# Substitutions in a minibinder for a DUF192 protein

The target is a DUF192 domain-containing protein from Coriobacteriia.

Target sequence: MNDRYLDEAVAVTASGKRVPILTHTCRGFLERFCGLMLKREVPEACGLYFPGCRSIHTCMMRVPIDVVWVREGEPGELDAVSLDVALKPWRFFAAPRGATGCVEFRAGSFDPADRPAEIARPKKRK

Starting binder, the initial parent sequence: SISDLDPNNLMDKMMLYAIDQVALGAFVYANGGDKEALARIDEVAEKMEKVWKAADKGEDDDKLIKKLDKLLEELAEIKKEVKKKIKKAAQ

Folding the sequences together gives this model.
Amino acid sequence: MNDRYLDEAVAVTASGKRVPILTHTCRGFLERFCGLMLKREVPEACGLYFPGCRSIHTCMMRVPIDVVWVREGEPGELDAVSLDVALKPWRFFAAPRGATGCVEFRAGSFDPADRPAEIARPKKRK
Amino acid sequence: SISDLDPNNLMDKMMLYAIDQVALGAFVYANGGDKEALARIDEVAEKMEKVWKAADKGEDDDKLIKKLDKLLEELAEIKKEVKKKIKKAAQ
């Protein structure tokens, strides 16, 4: 079985802590609407990236999630705009000012006191 | 498709509710983000969380479908009130 989280990246926190992660980019309408719906667990250190989203929902979520709101920075980099922790199911959230997308993680992935500052893709060649 | 969702099937009914709630949230934000409306939607969401937990525990489907009908009606009422405010603001 293929694990959907195949894109390597590093979450860099405000203190400079580097957390290796795997991501998956959701692009189609169905994939974006469904997201993490009905999942009983979200894998540790795995992020579901929604480029271009202006809002998210947690309808039909079985577990809480952490959300890093992002904007595109330099090529291969996502600058963190804000962090929402342990979002409740059955809610709708508009993107904060400056965000152009978000990355969804297992709840408890990030400490609000040392929140992500960026998500960077390591060089896969050279 | 959406037209294939059965309102007498609990899981399909919950999907119909999710679609309506997401659409209402998007509508409210697109029309100025009425804080009163958002607070009322949050109150309905708290009730929906209880339905969701009860479904996970295996409570009777017909009972939960009736509760979902009430919550769908509450969302529709919020939408009507927001639309009314928009019309008045345009006069």
């Amino acid at each position: 079985m293929n694990d959907r989280y195949l894109d390597e990246a590093v979450a860099v926190t405000a203190s400079g802590k580097r957390v290796p992660i795997l991501t998956h980019t959701c692009r189609g309408f169905l994939e974006r609407f469904c997201g993490l719906m009905l999942k009983r667990e979200v894998p540790e250190a795995c992020g579901l990236y929604f480029p271009g989203c202006r809002s998210i929902h947690t309808c039909m979520m079985r577990v809480p999630i952490d959300v890093v709101w992002v904007r595109e920075g330099e090529p291969g980099e996502l600058d963190a705009v804000s962090l929402d922790v342990a979002l409740k199911p059955w809610r709708f959230f508009a993107a904060p000012r400056g965000a152009t997308g978000c990355v969804e993680f297992r709840a408890g992935s990030f400490d609000p006191a040392d929140r992500p500052a960026e998500i960077a893709r390591p060089k896969k060649r050279k | 498709s959406i037209s294939d969702l059965d309102p007498n099937n609990l899981m399909d009914k919950m999907m119909l509710y999710a679609i309506d709630q997401v659409a209402l949230g998007a509508f409210v934000y697109a029309n100025g983000g009425d804080k009163e409306a958002l607070a009322r939607i949050d109150e309905v969401a708290e009730k929906m969380e209880k339905v969701w937990k009860a479904a996970d525990k295996g409570e009777d489907d017909d009972k939960l479908i009736k509760k979902l009908d009430k919550l769908l009606e509450e969302l529709a009422e919020i939408k009507k009130e927001v639309k009314k405010k928009i019309k008045k603001a345009a006069q």

All structures and binding effects here are computed and would need experiments to confirm them.

## Step 1: L71N

Binder Leu71, in helix 3, has no steady target contact. Is the effect of L71N on predicted affinity positive, negative, or null?

Result: Null. Asn71 makes no steady contact either, which probably explains the indifference. The parent sequence stays.

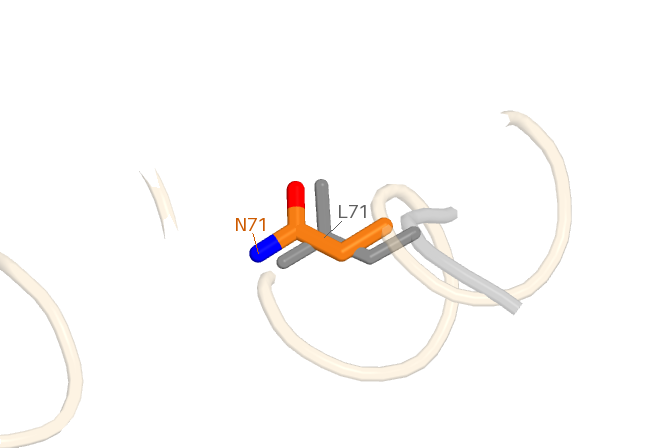
L71N, with the old side chain gray and the new orange; target residues, blue in close-ups, are too distant to appear. In every panel, a dashed line is a polar contact in that particular model; the text goes by what most predictions agree on, which may be fewer bonds.

## Step 2: G25V and W52Q

Binder Gly25, in helix 1, grazes target Phe92. Binder Trp52, in helix 2, packs against target Leu38, Met60, Met61, Arg62 and Trp90 and hydrogen-bonds to the Met61 backbone. Does this pair weaken binding?

Result: Yes, greatly, by prediction. Val25 packs on target Phe92, while Gln52 contacts and hydrogen-bonds to only Met60 and Trp90. Losing the broad indole ring is a likely cause, though neither substitution is tested alone.

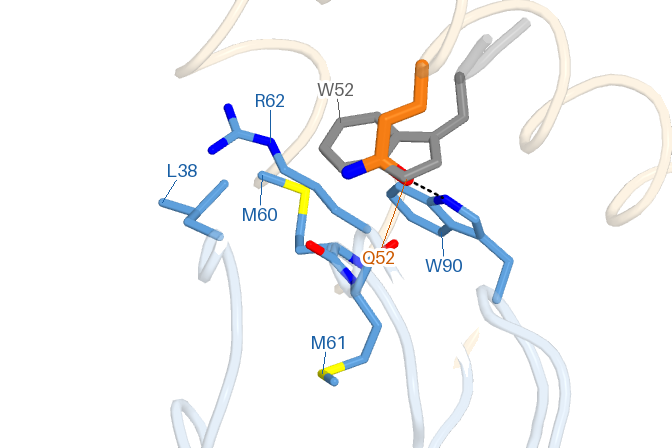
W52Q with target Leu38, Met60, Met61, Arg62 and Trp90.

## Step 3: M15L and E49K

Binder Met15, in helix 1, rests on target Phe33, Met37 and Met60, and binder Glu49, in helix 2, forms a salt bridge with target Arg91. Any binding benefit from this pair?

Result: None. It is a large predicted liability, and no reliable complex emerges. Lysine may repel the arginine, and branched leucine may fit less well than flexible methionine.

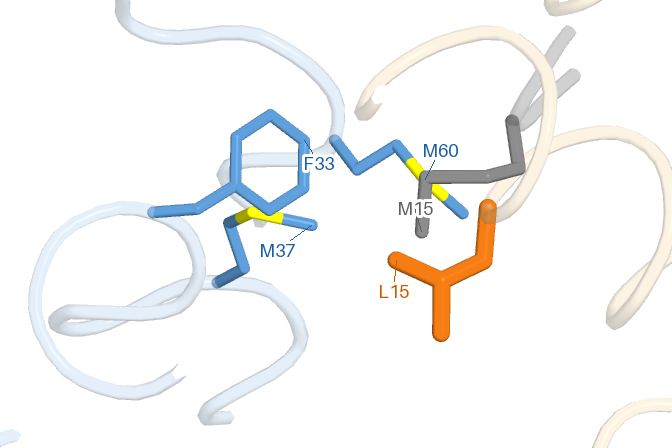
M15L with target Phe33, Met37 and Met60.

## Step 4: I19D and D42N

Binder Ile19, in helix 1, brushes target Phe33, while binder Asp42, in helix 2, pairs with target Arg91. What's the binding outcome?

Result: A large predicted reduction, with the binder's placement uncertain. Removing a salt bridge could be costly, as could putting a charge near a hydrophobic ring.

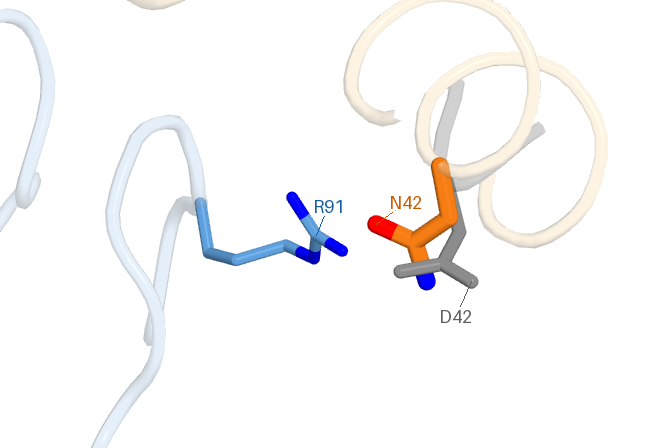
D42N with target Arg91.

## Step 5: Y29N

Binder Tyr29, in helix 1, lies against target Phe92 and Ala94. Is the Y29N variant worth pursuing for binding?

Result: No, it is predicted to bind worse. Asn29 keeps target Phe92 and hydrogen-bonds to the Arg54 backbone, but loses Ala94. Binder Val22 also leaves target Phe92, and the salt bridges from binder Asp42 to target Arg91 and binder Asp56 to target Arg40 disappear. One hydrogen bond apparently cannot replace the ring's packing.

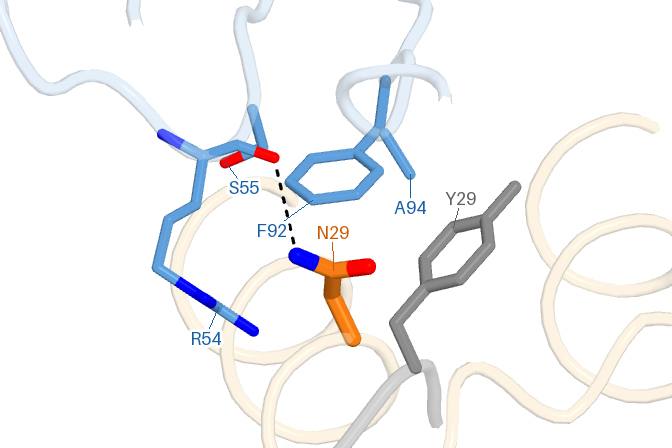
Y29N with target Arg54, Ser55, Phe92 and Ala94.

## Step 6: M48Q and E49I

In binder helix 2, Met48 packs on target Trp90 and Glu49 pairs with target Arg91. Is the pair's effect on affinity positive, negative, or null?

Result: Strongly negative in the prediction, which finds no dependable binding arrangement. The chemistry seems mismatched, with a polar amide facing the ring and a hydrocarbon facing the charge.

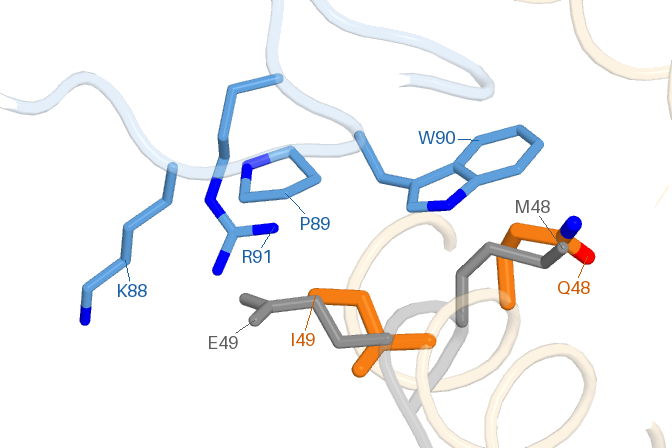
M48Q and E49I with target Lys88, Pro89, Trp90 and Arg91.

## Step 7: D42E and E49H

Binder Asp42 and Glu49 both form salt bridges with target Arg91. Do these substitutions weaken binding?

Result: Yes, the predicted loss is large. Glu42 keeps its bridge and packs on the arginine, but His49 instead rests on target Pro89 and Trp90. The missing charge pair may be responsible, although the longer acid at 42 could contribute.

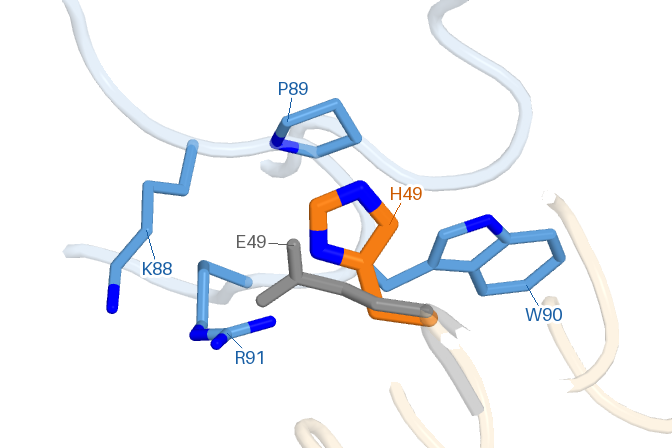
E49H with target Lys88, Pro89, Trp90 and Arg91.

## Step 8: M11E and A45L

Binder Met11, in helix 1, touches target Met60, and binder Ala45, in helix 2, sits against target Trp90 and Arg91. Any binding benefit here?

Result: None; the computed penalty is severe, and no trustworthy complex forms. Leucine may crowd a tight spot, or glutamate may suit its nonpolar neighbor poorly.

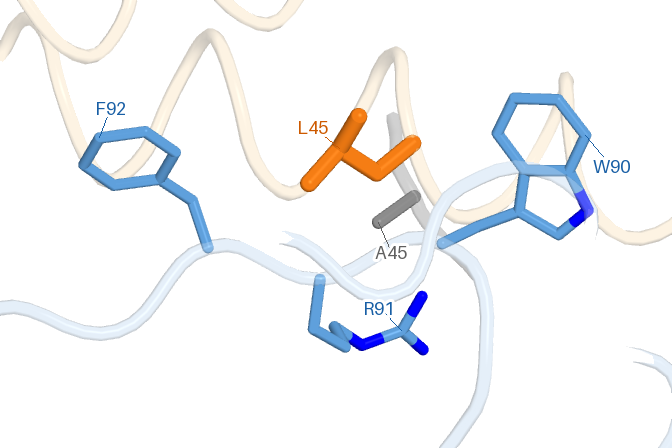
A45L with target Trp90, Arg91 and Phe92.

## Step 9: A45S

Binder Ala45 offers target Trp90 and Arg91 only a methyl group. What's the binding outcome of A45S?

Result: A predicted improvement. Ser45 keeps both contacts and hydrogen-bonds to the backbone of target Trp90. Its hydroxyl probably helps by adding a polar anchor with little bulk. A45S joins the parent sequence.

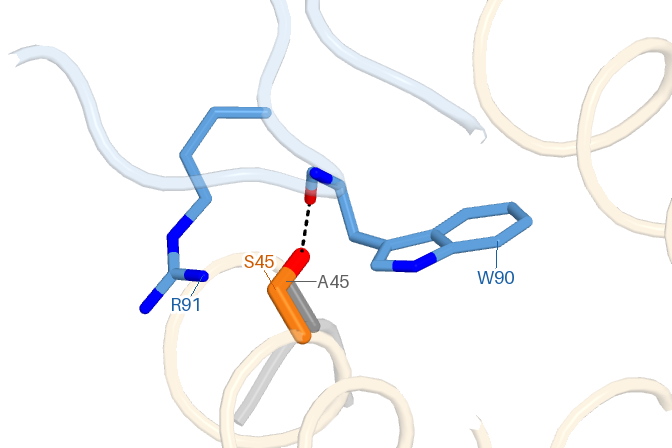
A45S with target Trp90 and Arg91.

## Step 10: Q21F and E46D

Binder Gln21, in helix 1, hydrogen-bonds to the backbone of target Trp90, while binder Glu46, in helix 2, hardly reaches target Arg91. Is this variant worth pursuing?

Result: Yes, it is predicted to bind better. Phe21 gives up the hydrogen bond but packs on target Cys59, Trp90, Arg91 and Phe92, and Asp46 forms a salt bridge with Arg91. Binder Glu49 and Trp52 also reach target Pro89, though binder Ala26 and Ser45 lose some packing. Broader ring contact, the added charge pair, or both may explain the gain. Both substitutions enter the parent sequence.

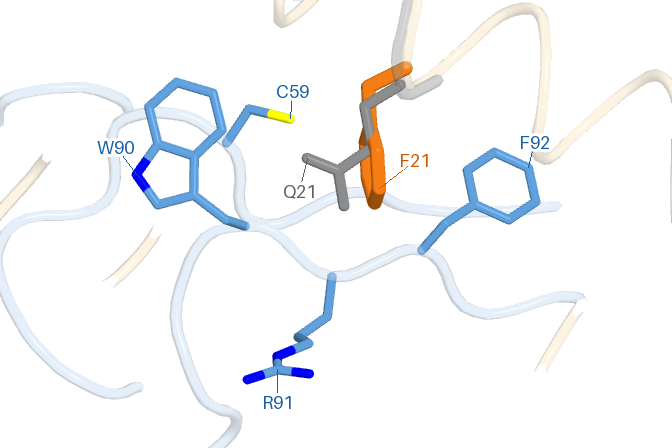
Q21F with target Cys59, Trp90, Arg91 and Phe92.

## Step 11: F21I and A26L

In binder helix 1, Phe21 covers target Cys59 and Trp90 through Phe92, while Ala26 skims Phe92. Is the pair's effect on affinity positive, negative, or null?

Result: Sharply negative, as modelled. Leu26 packs on target Phe92, but Ile21 only grazes Cys59 and Trp90. Hydrophobicity without the ring's reach may be insufficient, though Leu26 could share the blame.

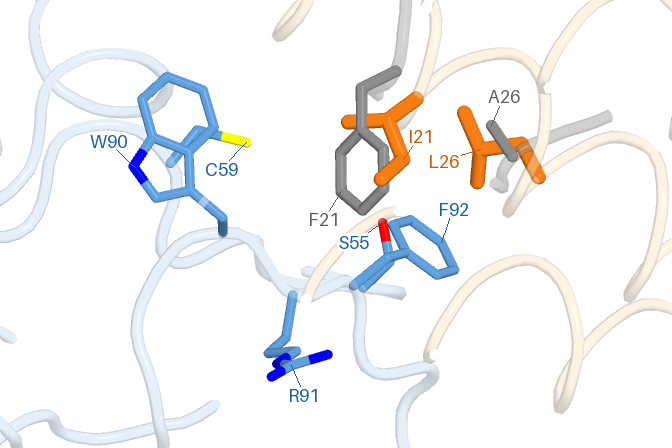
F21I and A26L with target Ser55, Cys59, Trp90, Arg91 and Phe92.

## Step 12: A26Q

Binder Ala26 lies at the fringe of target Phe92. Does A26Q weaken binding?

Result: No, predicted binding looks unaffected. Gln26 packs on target Phe92, but this peripheral contact seems to add little. The parent sequence keeps alanine.

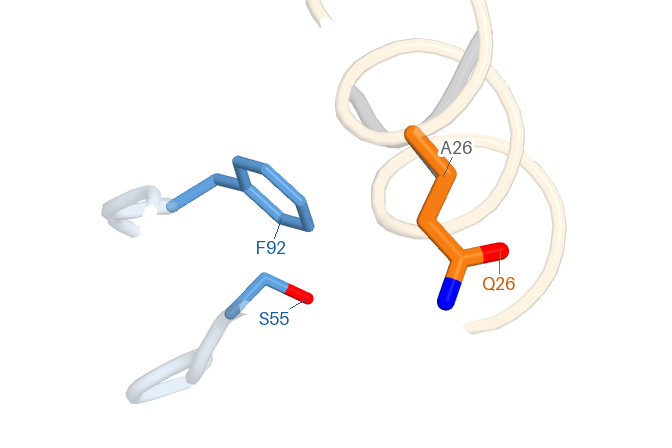
A26Q with target Ser55 and Phe92.

## Step 13: F21E and V22E

Binder Phe21 spans target Cys59 and Trp90 through Phe92, and its neighbor Val22 packs on target Phe33, His57 and Phe92. Any binding benefit from two glutamates?

Result: None. They are a major predicted liability. Glu21 barely reaches the ring's former partners, and Glu22 retains only target Phe92. This largely nonpolar surface probably cannot repay the cost of stripping water from two acids.

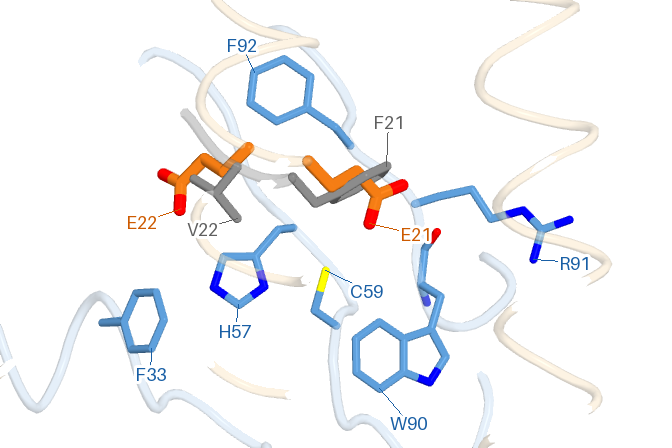
F21E and V22E with target Phe33, His57, Cys59, Trp90, Arg91 and Phe92.

## Step 14: F21P and M48N

Binder Phe21 and Met48 both pack on target Trp90, from different helices. What's the binding outcome of replacing them?

Result: A steep computed reduction, without a credible docked structure. Proline may distort helix 1, and asparagine offers the tryptophan little nonpolar surface.

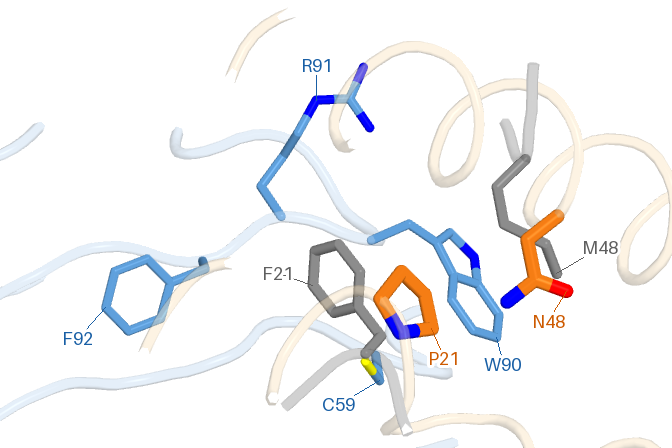
F21P and M48N with target Cys59, Trp90, Arg91 and Phe92.

## Step 15: F21E and D46K

Binder Phe21 packs against target Arg91 and the residues around it, while binder Asp46 pairs with that arginine's charge. Is this variant worth pursuing?

Result: No, it is expected to bind far worse, and its position on the target is unresolved. Lost aromatic packing and repulsion between lysine and arginine are both plausible causes.

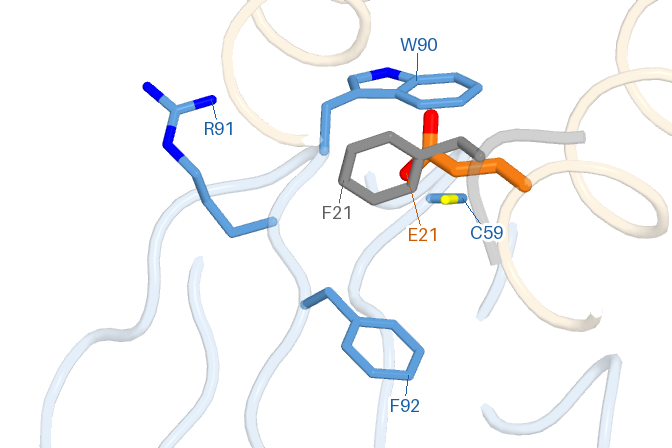
F21E with target Cys59, Trp90, Arg91 and Phe92.

## Step 16: G25S

Binder Gly25 makes only glancing contact with target Phe92. Is the effect of G25S on predicted affinity positive, negative, or null?

Result: Null. Binder Ser25 and Ala26 now both pack on target Phe92, so a small side chain seems to fit without helping. The parent sequence keeps glycine.

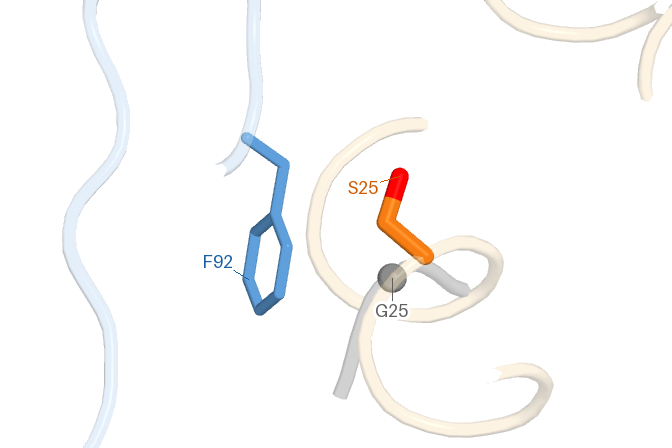
G25S with target Phe92.

## What this target wants from a binder

The best design carries Q21F, A45S and E46D. It has a confidently modelled interface and is predicted to bind far better than the starting binder.

Final sequence: SISDLDPNNLMDKMMLYAIDFVALGAFVYANGGDKEALARIDEVSDKMEKVWKAADKGEDDDKLIKKLDKLLEELAEIKKEVKKKIKKAAQ

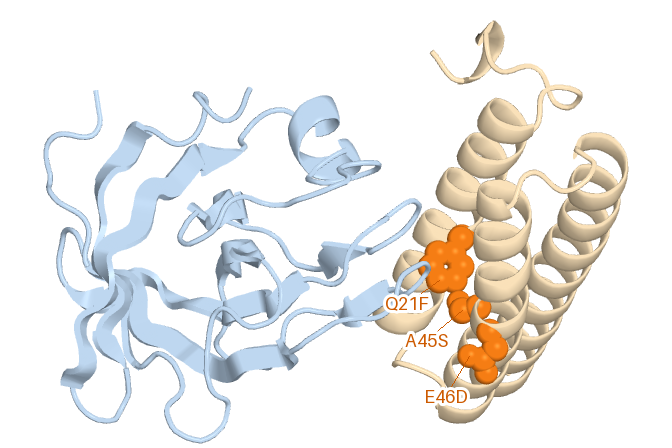
The final complex, with the target pale blue, the binder pale orange and side chains that differ from the start as orange spheres.

The predictions favor aromatic rings at binder positions 21, 29 and 52: phenylalanine across target Cys59 and Trp90 through Phe92, tyrosine on Phe92 and Ala94, and tryptophan over Leu38, Met60, Met61, Pro89 and Trp90. Binder Met15, Tyr17, Ala18, Val22 and Met48 complete the largely nonpolar packing.

Around target Arg91, they favor acids at binder positions 42, 46 and 49, with a small serine at 45 bonding to the target Trp90 backbone. Binder Asp56 adds a salt bridge to target Arg62.

The changes to avoid, by prediction, are shrinking the rings, putting charges into the nonpolar packing and removing or reversing the acids, although most of this evidence comes from paired substitutions. Extra contact with target Phe92 from binder positions 25 or 26 brings no computed gain.